A mostly helical surface that mixes methionines and small alanines with charged side chains poses an awkward problem. A binder has to cover the nonpolar parts closely without burying a charge or leaving a polar group unpartnered. Here that surface belonged to a FolB domain-containing protein from Campylobacterales, and the binder was a nanobody. All structures and binding effects described are model predictions, and experiments might show something different.

Target sequence, possibly a single domain of the protein: MPYTITIEALQLEAVIGVLDAEREKEQPVTAECEIVYERGEDDVIVDYALVAAMIVDMLKKGQYFLLEDALSEIVEAIKASYPVITAVRLKLCKPQILQNCNVCVEKSIKY

Starting nanobody: QVQLQESGGGLVQAGGSLRLSCAASGGDRKPFGMAWFRQAPGKAREFAAGINWFTGAADYEDSVKGRFTISRDNAKNTMYLQMNSLKPEDTAVYYCAALLQYVGDSWYYPSGYQYWGKGTQVTVSS

This is the structural model for those sequences.
């Protein structure tokens, strides 16, 4: 029986991007994560508080140049941490990089 | 079930160097992180260095910063600790430890880790 965890409006600051200003200062980043998993097989729990904290920690420590690289590493870490996960969607946004839009990149994987 | 095997310990004079290795086997997935803990005679087991397995990002206890370097080889599932400028205070049993998921600040404590090696003795003589 599948369930979906949704982590919405996760807010942090991180060094991310290729621009000179981006390399020198942290910028706001928002994240949205959906995790599909199977419940009850062996009482394994997907701890969504720890997943949210992991996303923040990896972004802050990773100082990624590309959102695509951050997405790939974080999605892999989420699945590896909880084998019962059957799908992960992670979306990362830079809300302040452009004046007139919110720039986001998303990775979605089914297992 | 992850199995961890340390090697590289021994006796060395102060100012010398050693390189510890920890080979991981038996698991069906990558650890989230691995770390070295050390236990000096009569003291608690304490964090020395840790590494995020996905990013390679490292963290160090203050007394070893600049002298110890943790690294990993993903192809060999092996973690290393290069220990330079060794001091008598570094004498301890060094334990390799692995955790399979993010544990927040528990990363700095033995309670955050699910798998442990048997330990390897490092002795630094004056």

Residues are numbered sequentially along each chain, not by an antibody scheme. At the start, the nanobody's CDR1 placed R29 by target A80 and P83, K30 in a salt bridge with E76, and F32 against M54 and A77. In CDR2, F54 lay on target E76, A77 and A80. In CDR3, Q101 met target S81 and Y82, while Y102 covered L50, A53, M54 and D57. Each trial was compared with the working design, the best one up to that point.

## Trial 1

The first change was F to Y at position 32 in CDR1, where the phenyl ring rested on target M54 and A77. Computed binding went up, and this became the working design. Y32 kept those contacts and also reached M58, as did binder T55. Methionine packs well against aromatic rings, so fuller coverage of this patch probably explained the gain. No hydrogen bond appeared for the added hydroxyl.

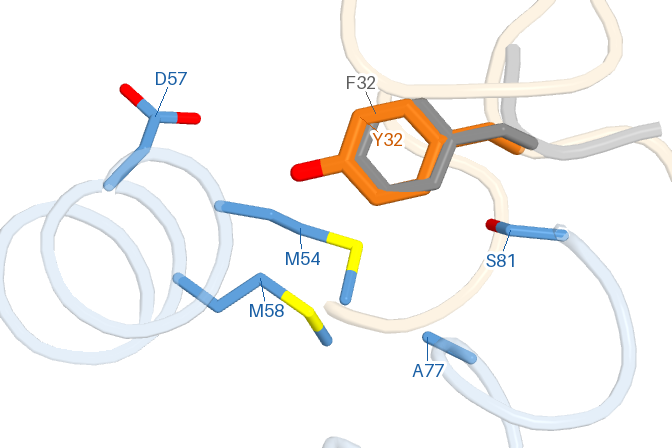
F to Y at position 32, with the old side chain in gray, the new one in orange and target M54, D57, M58, A77 and S81 in blue. These views use one predicted model apiece and draw its polar contacts as dashes; the description keeps to bonds found in a majority of the models.

## Trial 2

Binder R29 hydrogen-bonded to the backbone of target A80 and S81 and lay against A80 and P83. Changing R to F at position 29 gave a much poorer predicted binder, and arginine stayed. The variant could not be placed reliably on the target. A phenyl ring cannot donate hydrogen bonds to the backbone at the end of this helix, which may have been the problem.

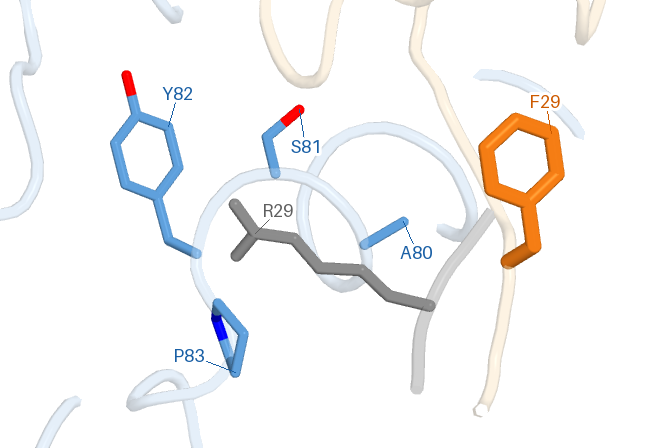
R to F at position 29, overlaid on the earlier pose beside target A80, S81, Y82 and P83.

## Trial 3

The change Y to R at position 32 replaced the ring lying on target M54, M58 and A77. It was predicted to be severely damaging and was dropped. No dependable binding arrangement emerged, plausibly because a flexible, charged side chain suited this nonpolar patch poorly.

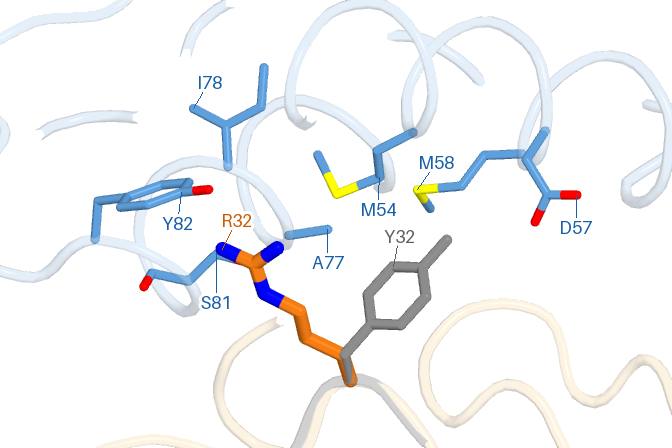
Y to R at position 32, overlaid on the earlier pose near target M54, M58 and A77.

## Trial 4

In CDR3, L100 only grazed target A80 and S81. With L to T at position 100, computed binding went down sharply, so leucine was retained. The variant's placement was uncertain, and such faint contacts do not explain the loss. Leucine may have supported the loop that presents binder Q101 and Y102.

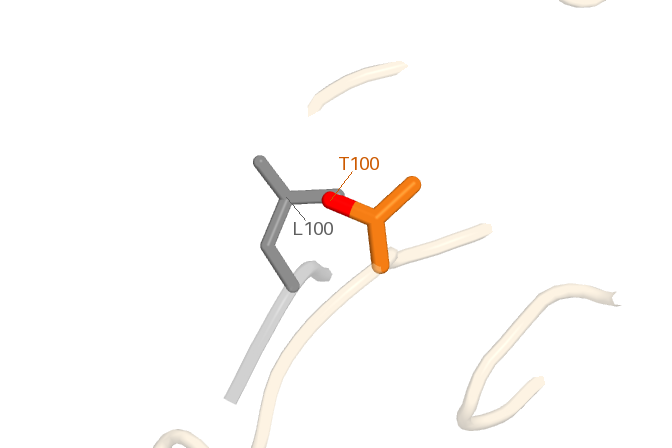
L to T at position 100, with no target residue near enough to be drawn.

## Trial 5

Next came Y to W at position 102, where the CDR3 tyrosine lay across target A53, M54 and D57. The variant ranked far lower and was set aside. It had no convincing pose. Tryptophan is still aromatic, but its wider double ring may not have fitted against this helix.

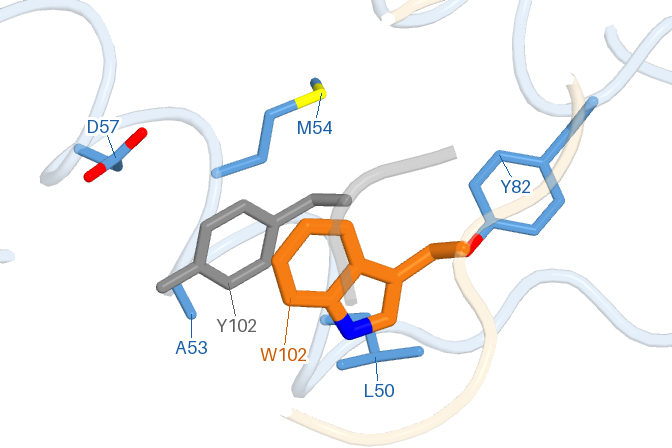
Y to W at position 102, overlaid on the earlier pose with target L50, A53, M54, D57 and Y82.

## Trial 6

Changing Y to A at position 32 reduced the side chain covering target M54, M58 and A77 to a methyl group. Computed binding went down steeply, and Y32 remained. The complex could not be modelled with confidence. Alanine is nonpolar, but was presumably too short to reach across the methionines.

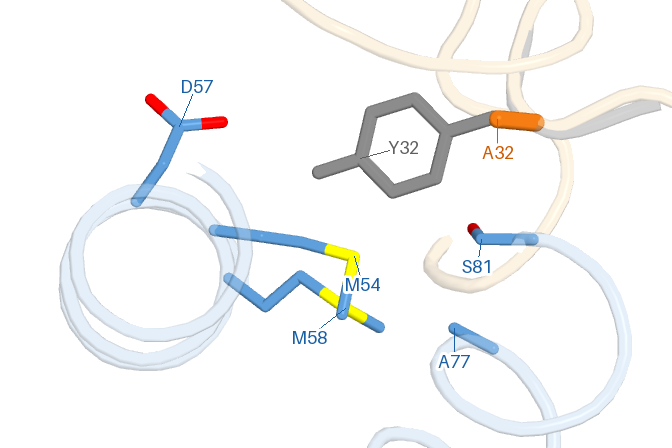
Y to A at position 32, overlaid on the earlier pose near target M54, M58 and A77.

## Trial 7

With Y to L at position 102, an aliphatic side chain replaced the ring on target A53, M54 and D57. This was a far poorer predicted binder and was not kept. Its position on the target was unresolved. Hydrophobicity alone seemed insufficient, perhaps because branched leucine lacks tyrosine's flat face and reach.

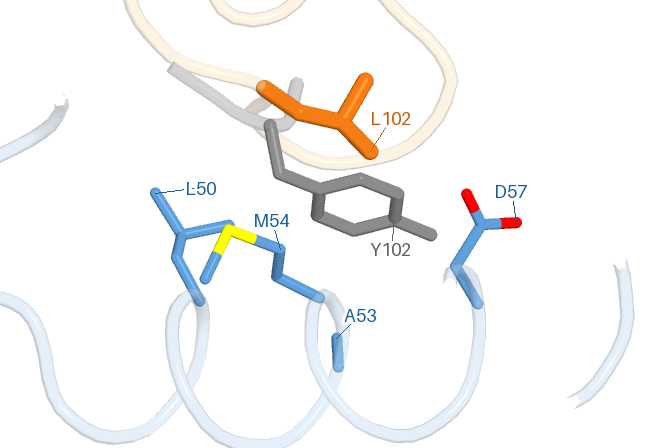
Y to L at position 102, overlaid on the earlier pose with target L50, A53, M54 and D57.

## Trial 8

In CDR2, T55 touched target M58 and G62. The change T to N at position 55 was predicted to be advantageous, and it joined Y32 in the working design. N55 hydrogen-bonded to the backbone of M58 and to Y64, while packing against both residues. Binder F54 also picked up contact with target A80, and binder A57 with K61. The amide, which extends farther than threonine's hydroxyl, probably reached polar partners that threonine could not and helped seat the loop.

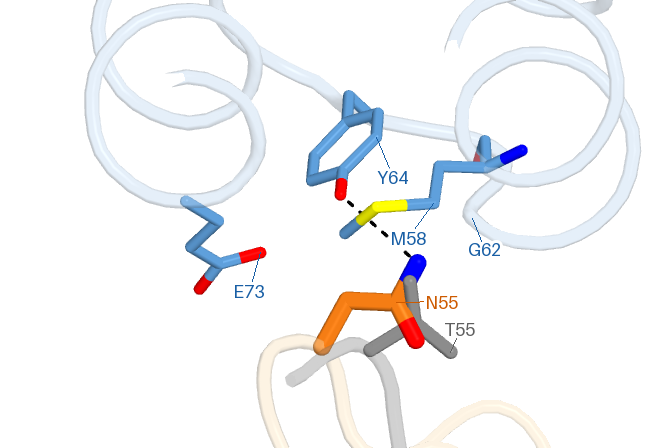
T to N at position 55, with target M58, G62, Y64 and E73.

## Trial 9

The change Y to R at position 32 was repeated with N55 present, the tyrosine still resting on target M54, M58 and A77. The variant ranked far below the working design and was discarded. Again there was no trustworthy pose, suggesting that the CDR2 hydrogen bonds could not offset putting a charge on the methionine patch.

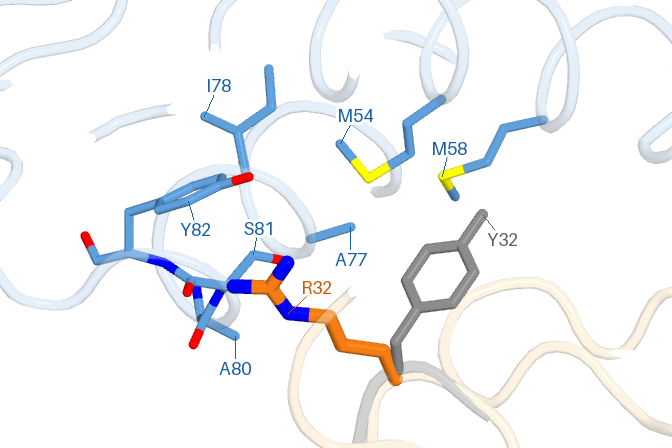
Y to R at position 32, overlaid on the earlier pose near target M54, M58, A77 and S81.

## Trial 10

Changing Y to Q at position 102 offered an amide in place of the ring on target A53, M54 and D57. Computed binding went down heavily, and tyrosine stayed. The prediction settled on no clear arrangement. Glutamine could in principle hydrogen-bond to D57, but it probably lacked the broad surface needed over A53 and M54.

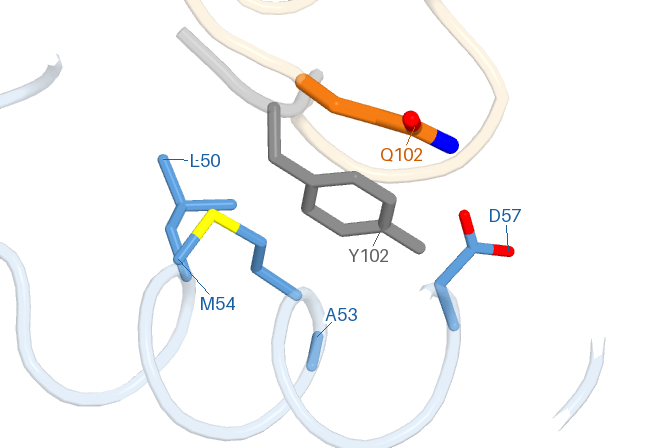
Y to Q at position 102, overlaid on the earlier pose with target L50, A53, M54 and D57.

## Trial 11

Binder L100 now just brushed target S81. The change L to I at position 100, which preserves size and hydrophobicity, was predicted to be very damaging and was rejected. The variant had no reliable placement, and target contacts again gave no explanation. Isoleucine and threonine both branch next to the backbone, which might have disturbed the shape of CDR3.

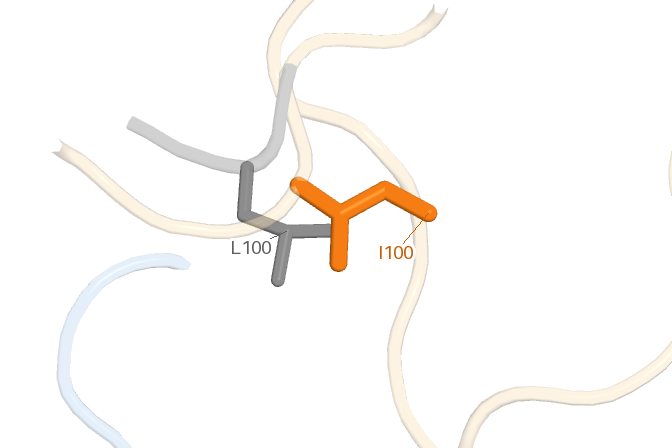
L to I at position 100, overlaid on the earlier pose with no target residue close enough to show.

## Trial 12

The CDR2 ring of F54 lay along target E76, A77 and A80. After the change F to P at position 54, the nanobody was a much poorer predicted binder, so F54 remained. No credible pose was found. Proline removes the ring that covered the alanines and also restricts the backbone beside binder N55, and either effect could have been responsible.

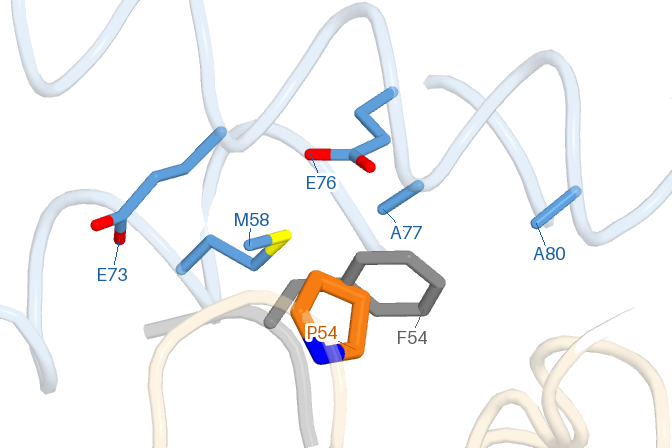
F to P at position 54, with target M58, E73, E76, A77 and A80.

## Trial 13

The change Y to S at position 102 kept a hydroxyl but removed the ring that met target A53, M54 and D57. It ranked far lower and went no further. The binding geometry was uncertain. Serine was probably too short either to cover the helix or to put its hydroxyl where tyrosine's had been.

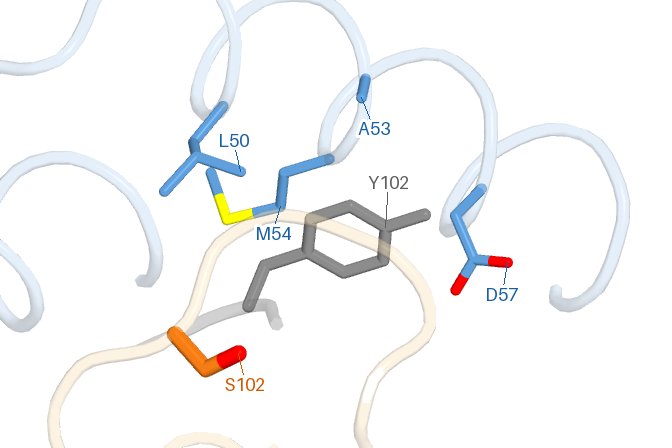
Y to S at position 102, overlaid on the earlier pose with target L50, A53, M54 and D57.

## Trial 14

Changing Y to W at position 32 enlarged the aromatic group on target M54, M58 and A77. Computed binding went down, and the working design kept tyrosine. W32 touched only M54, although binder R29 gained a hydrogen bond to the backbone of target A80. The larger ring apparently could not settle into the same space, so it covered less of the patch.

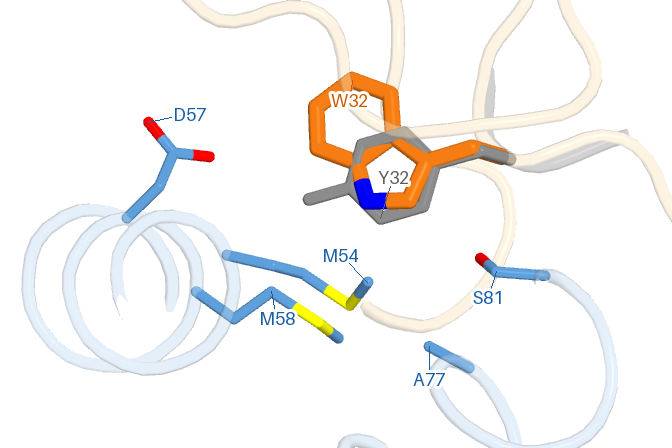
Y to W at position 32, with target M54, D57, M58, A77 and S81.

## Trial 15

In CDR3, Q101 hydrogen-bonded to the backbone of target S81 and lay against S81 and Y82. The change Q to F at position 101 was predicted to be highly damaging and was not carried forward. The variant could not be positioned with any certainty. A ring might have packed against Y82, but it could not replace the amide's hydrogen bond, a likely source of the loss.

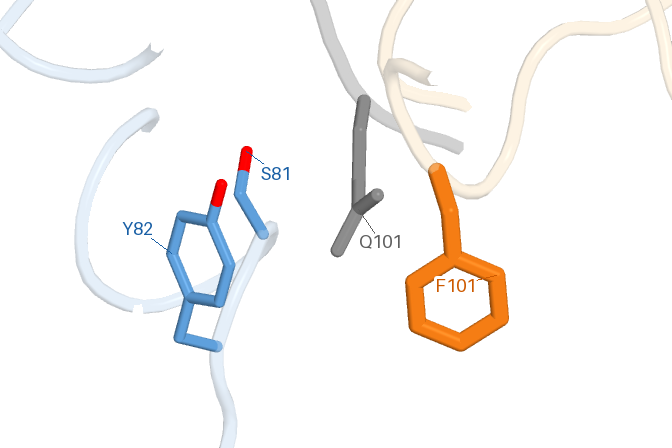
Q to F at position 101, overlaid on the earlier pose beside target S81 and Y82.

## Trial 16

Binder N55 hydrogen-bonded to target Y64 and the M58 backbone, and packed against both. With N to L at position 55, the design ranked much lower, so asparagine stayed. L55 touched M58 and K61 but made no hydrogen bonds. The contacts of binder F54 with A80 and binder A57 with K61 disappeared, while R29 gained a hydrogen bond to the A80 backbone. Since leucine is close to asparagine in size and shape, the amide's polarity was probably what mattered.

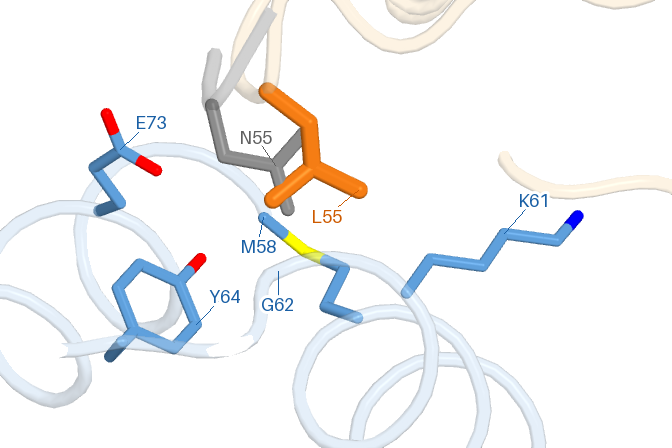
N to L at position 55, with target M58, K61, G62, Y64 and E73.

## Trial 17

The change Y to V at position 102 put a compact nonpolar group where the ring met target A53, M54 and D57. The result was a far poorer predicted binder, and it was dropped. It lacked a well-defined pose. Taken with the other replacements here, this suggested a need for something close to tyrosine's size and flat shape.

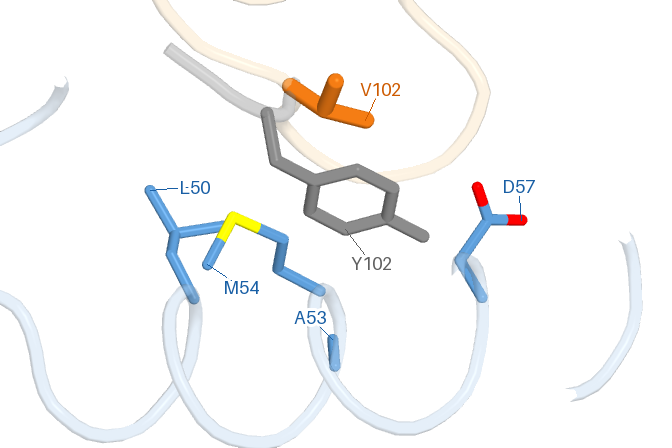
Y to V at position 102, overlaid on the earlier pose with target L50, A53, M54 and D57.

## Trial 18

In CDR2, D59 made only glancing contact with target K61. On changing D to F at position 59, computed binding went down greatly, and aspartate was retained. F59 packed against K61, but the nanobody shifted on the target. Losing a negative charge near the lysine, or making room for the ring, may have unsettled the wider interface.

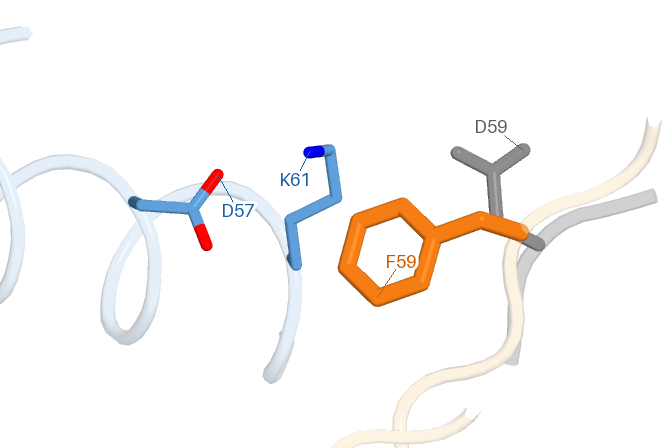
D to F at position 59, with target D57 and K61.

## Trial 19

The change R to F at position 29 was revisited with N55 present, where arginine hydrogen-bonded to the backbone of target S81 and touched P83. The variant ranked lower, and R29 stayed. F29 made no consistent contact with the target. Binder Y32 gained a hydrogen bond to D57 but lost contact with A77. As in trial 2, the ring seemed unable to replace arginine's hold on the backbone.

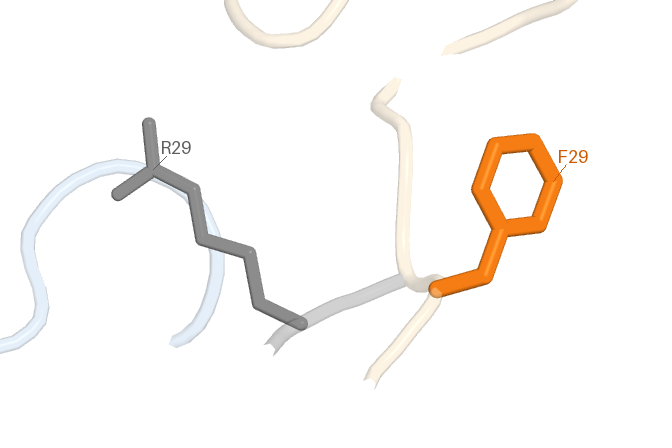
R to F at position 29, with the earlier binder overlaid on the new pose and no target residue near enough to be drawn.

## The resulting design

The best design overall carried F to Y at position 32 and T to N at position 55. It was a far better predicted binder than the starting nanobody, although its modelled interface was only moderately confident.

Final sequence: QVQLQESGGGLVQAGGSLRLSCAASGGDRKPYGMAWFRQAPGKAREFAAGINWFNGAADYEDSVKGRFTISRDNAKNTMYLQMNSLKPEDTAVYYCAALLQYVGDSWYYPSGYQYWGKGTQVTVSS

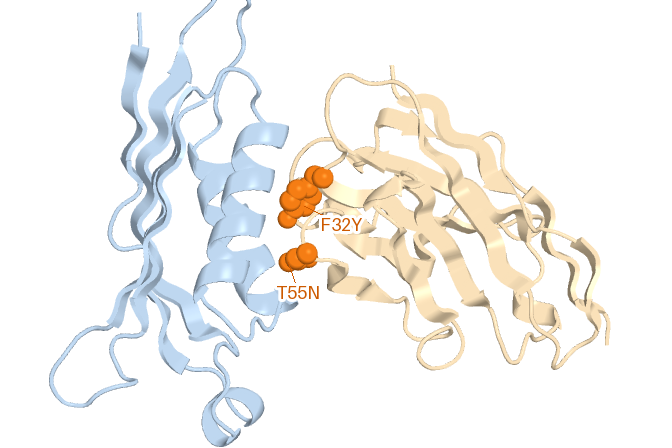
The whole final complex, with the target in pale blue, the binder in pale orange and the side chains that differ from the start as orange spheres.

## What the target wants

The predictions favored aromatic rings of the appropriate size on the helices. At binder position 32, tyrosine covered target M54, M58 and A77 and outranked phenylalanine, while tryptophan, alanine and arginine ranked below tyrosine. Position 102 favored tyrosine on A53, M54 and D57 over every replacement tried. Binder F54 covered E76, A77 and A80, though only proline was tested against it.

Around those rings, the predictions favored side chains able to hydrogen-bond: binder N55 to target Y64 and the M58 backbone, and binder R29 and Q101 to the S81 backbone. The salt bridge from binder K30 to target E76 and the contact of binder A57 with K61 completed the interface, but neither binder position was varied.

The predictions argued against trading those hydrogen-bonding groups for hydrophobic ones, enlarging the tyrosines to tryptophan, or replacing the rings with small, aliphatic or charged side chains. They also favored keeping binder L100 and D59, which hardly touched the target yet were predicted to be costly to change.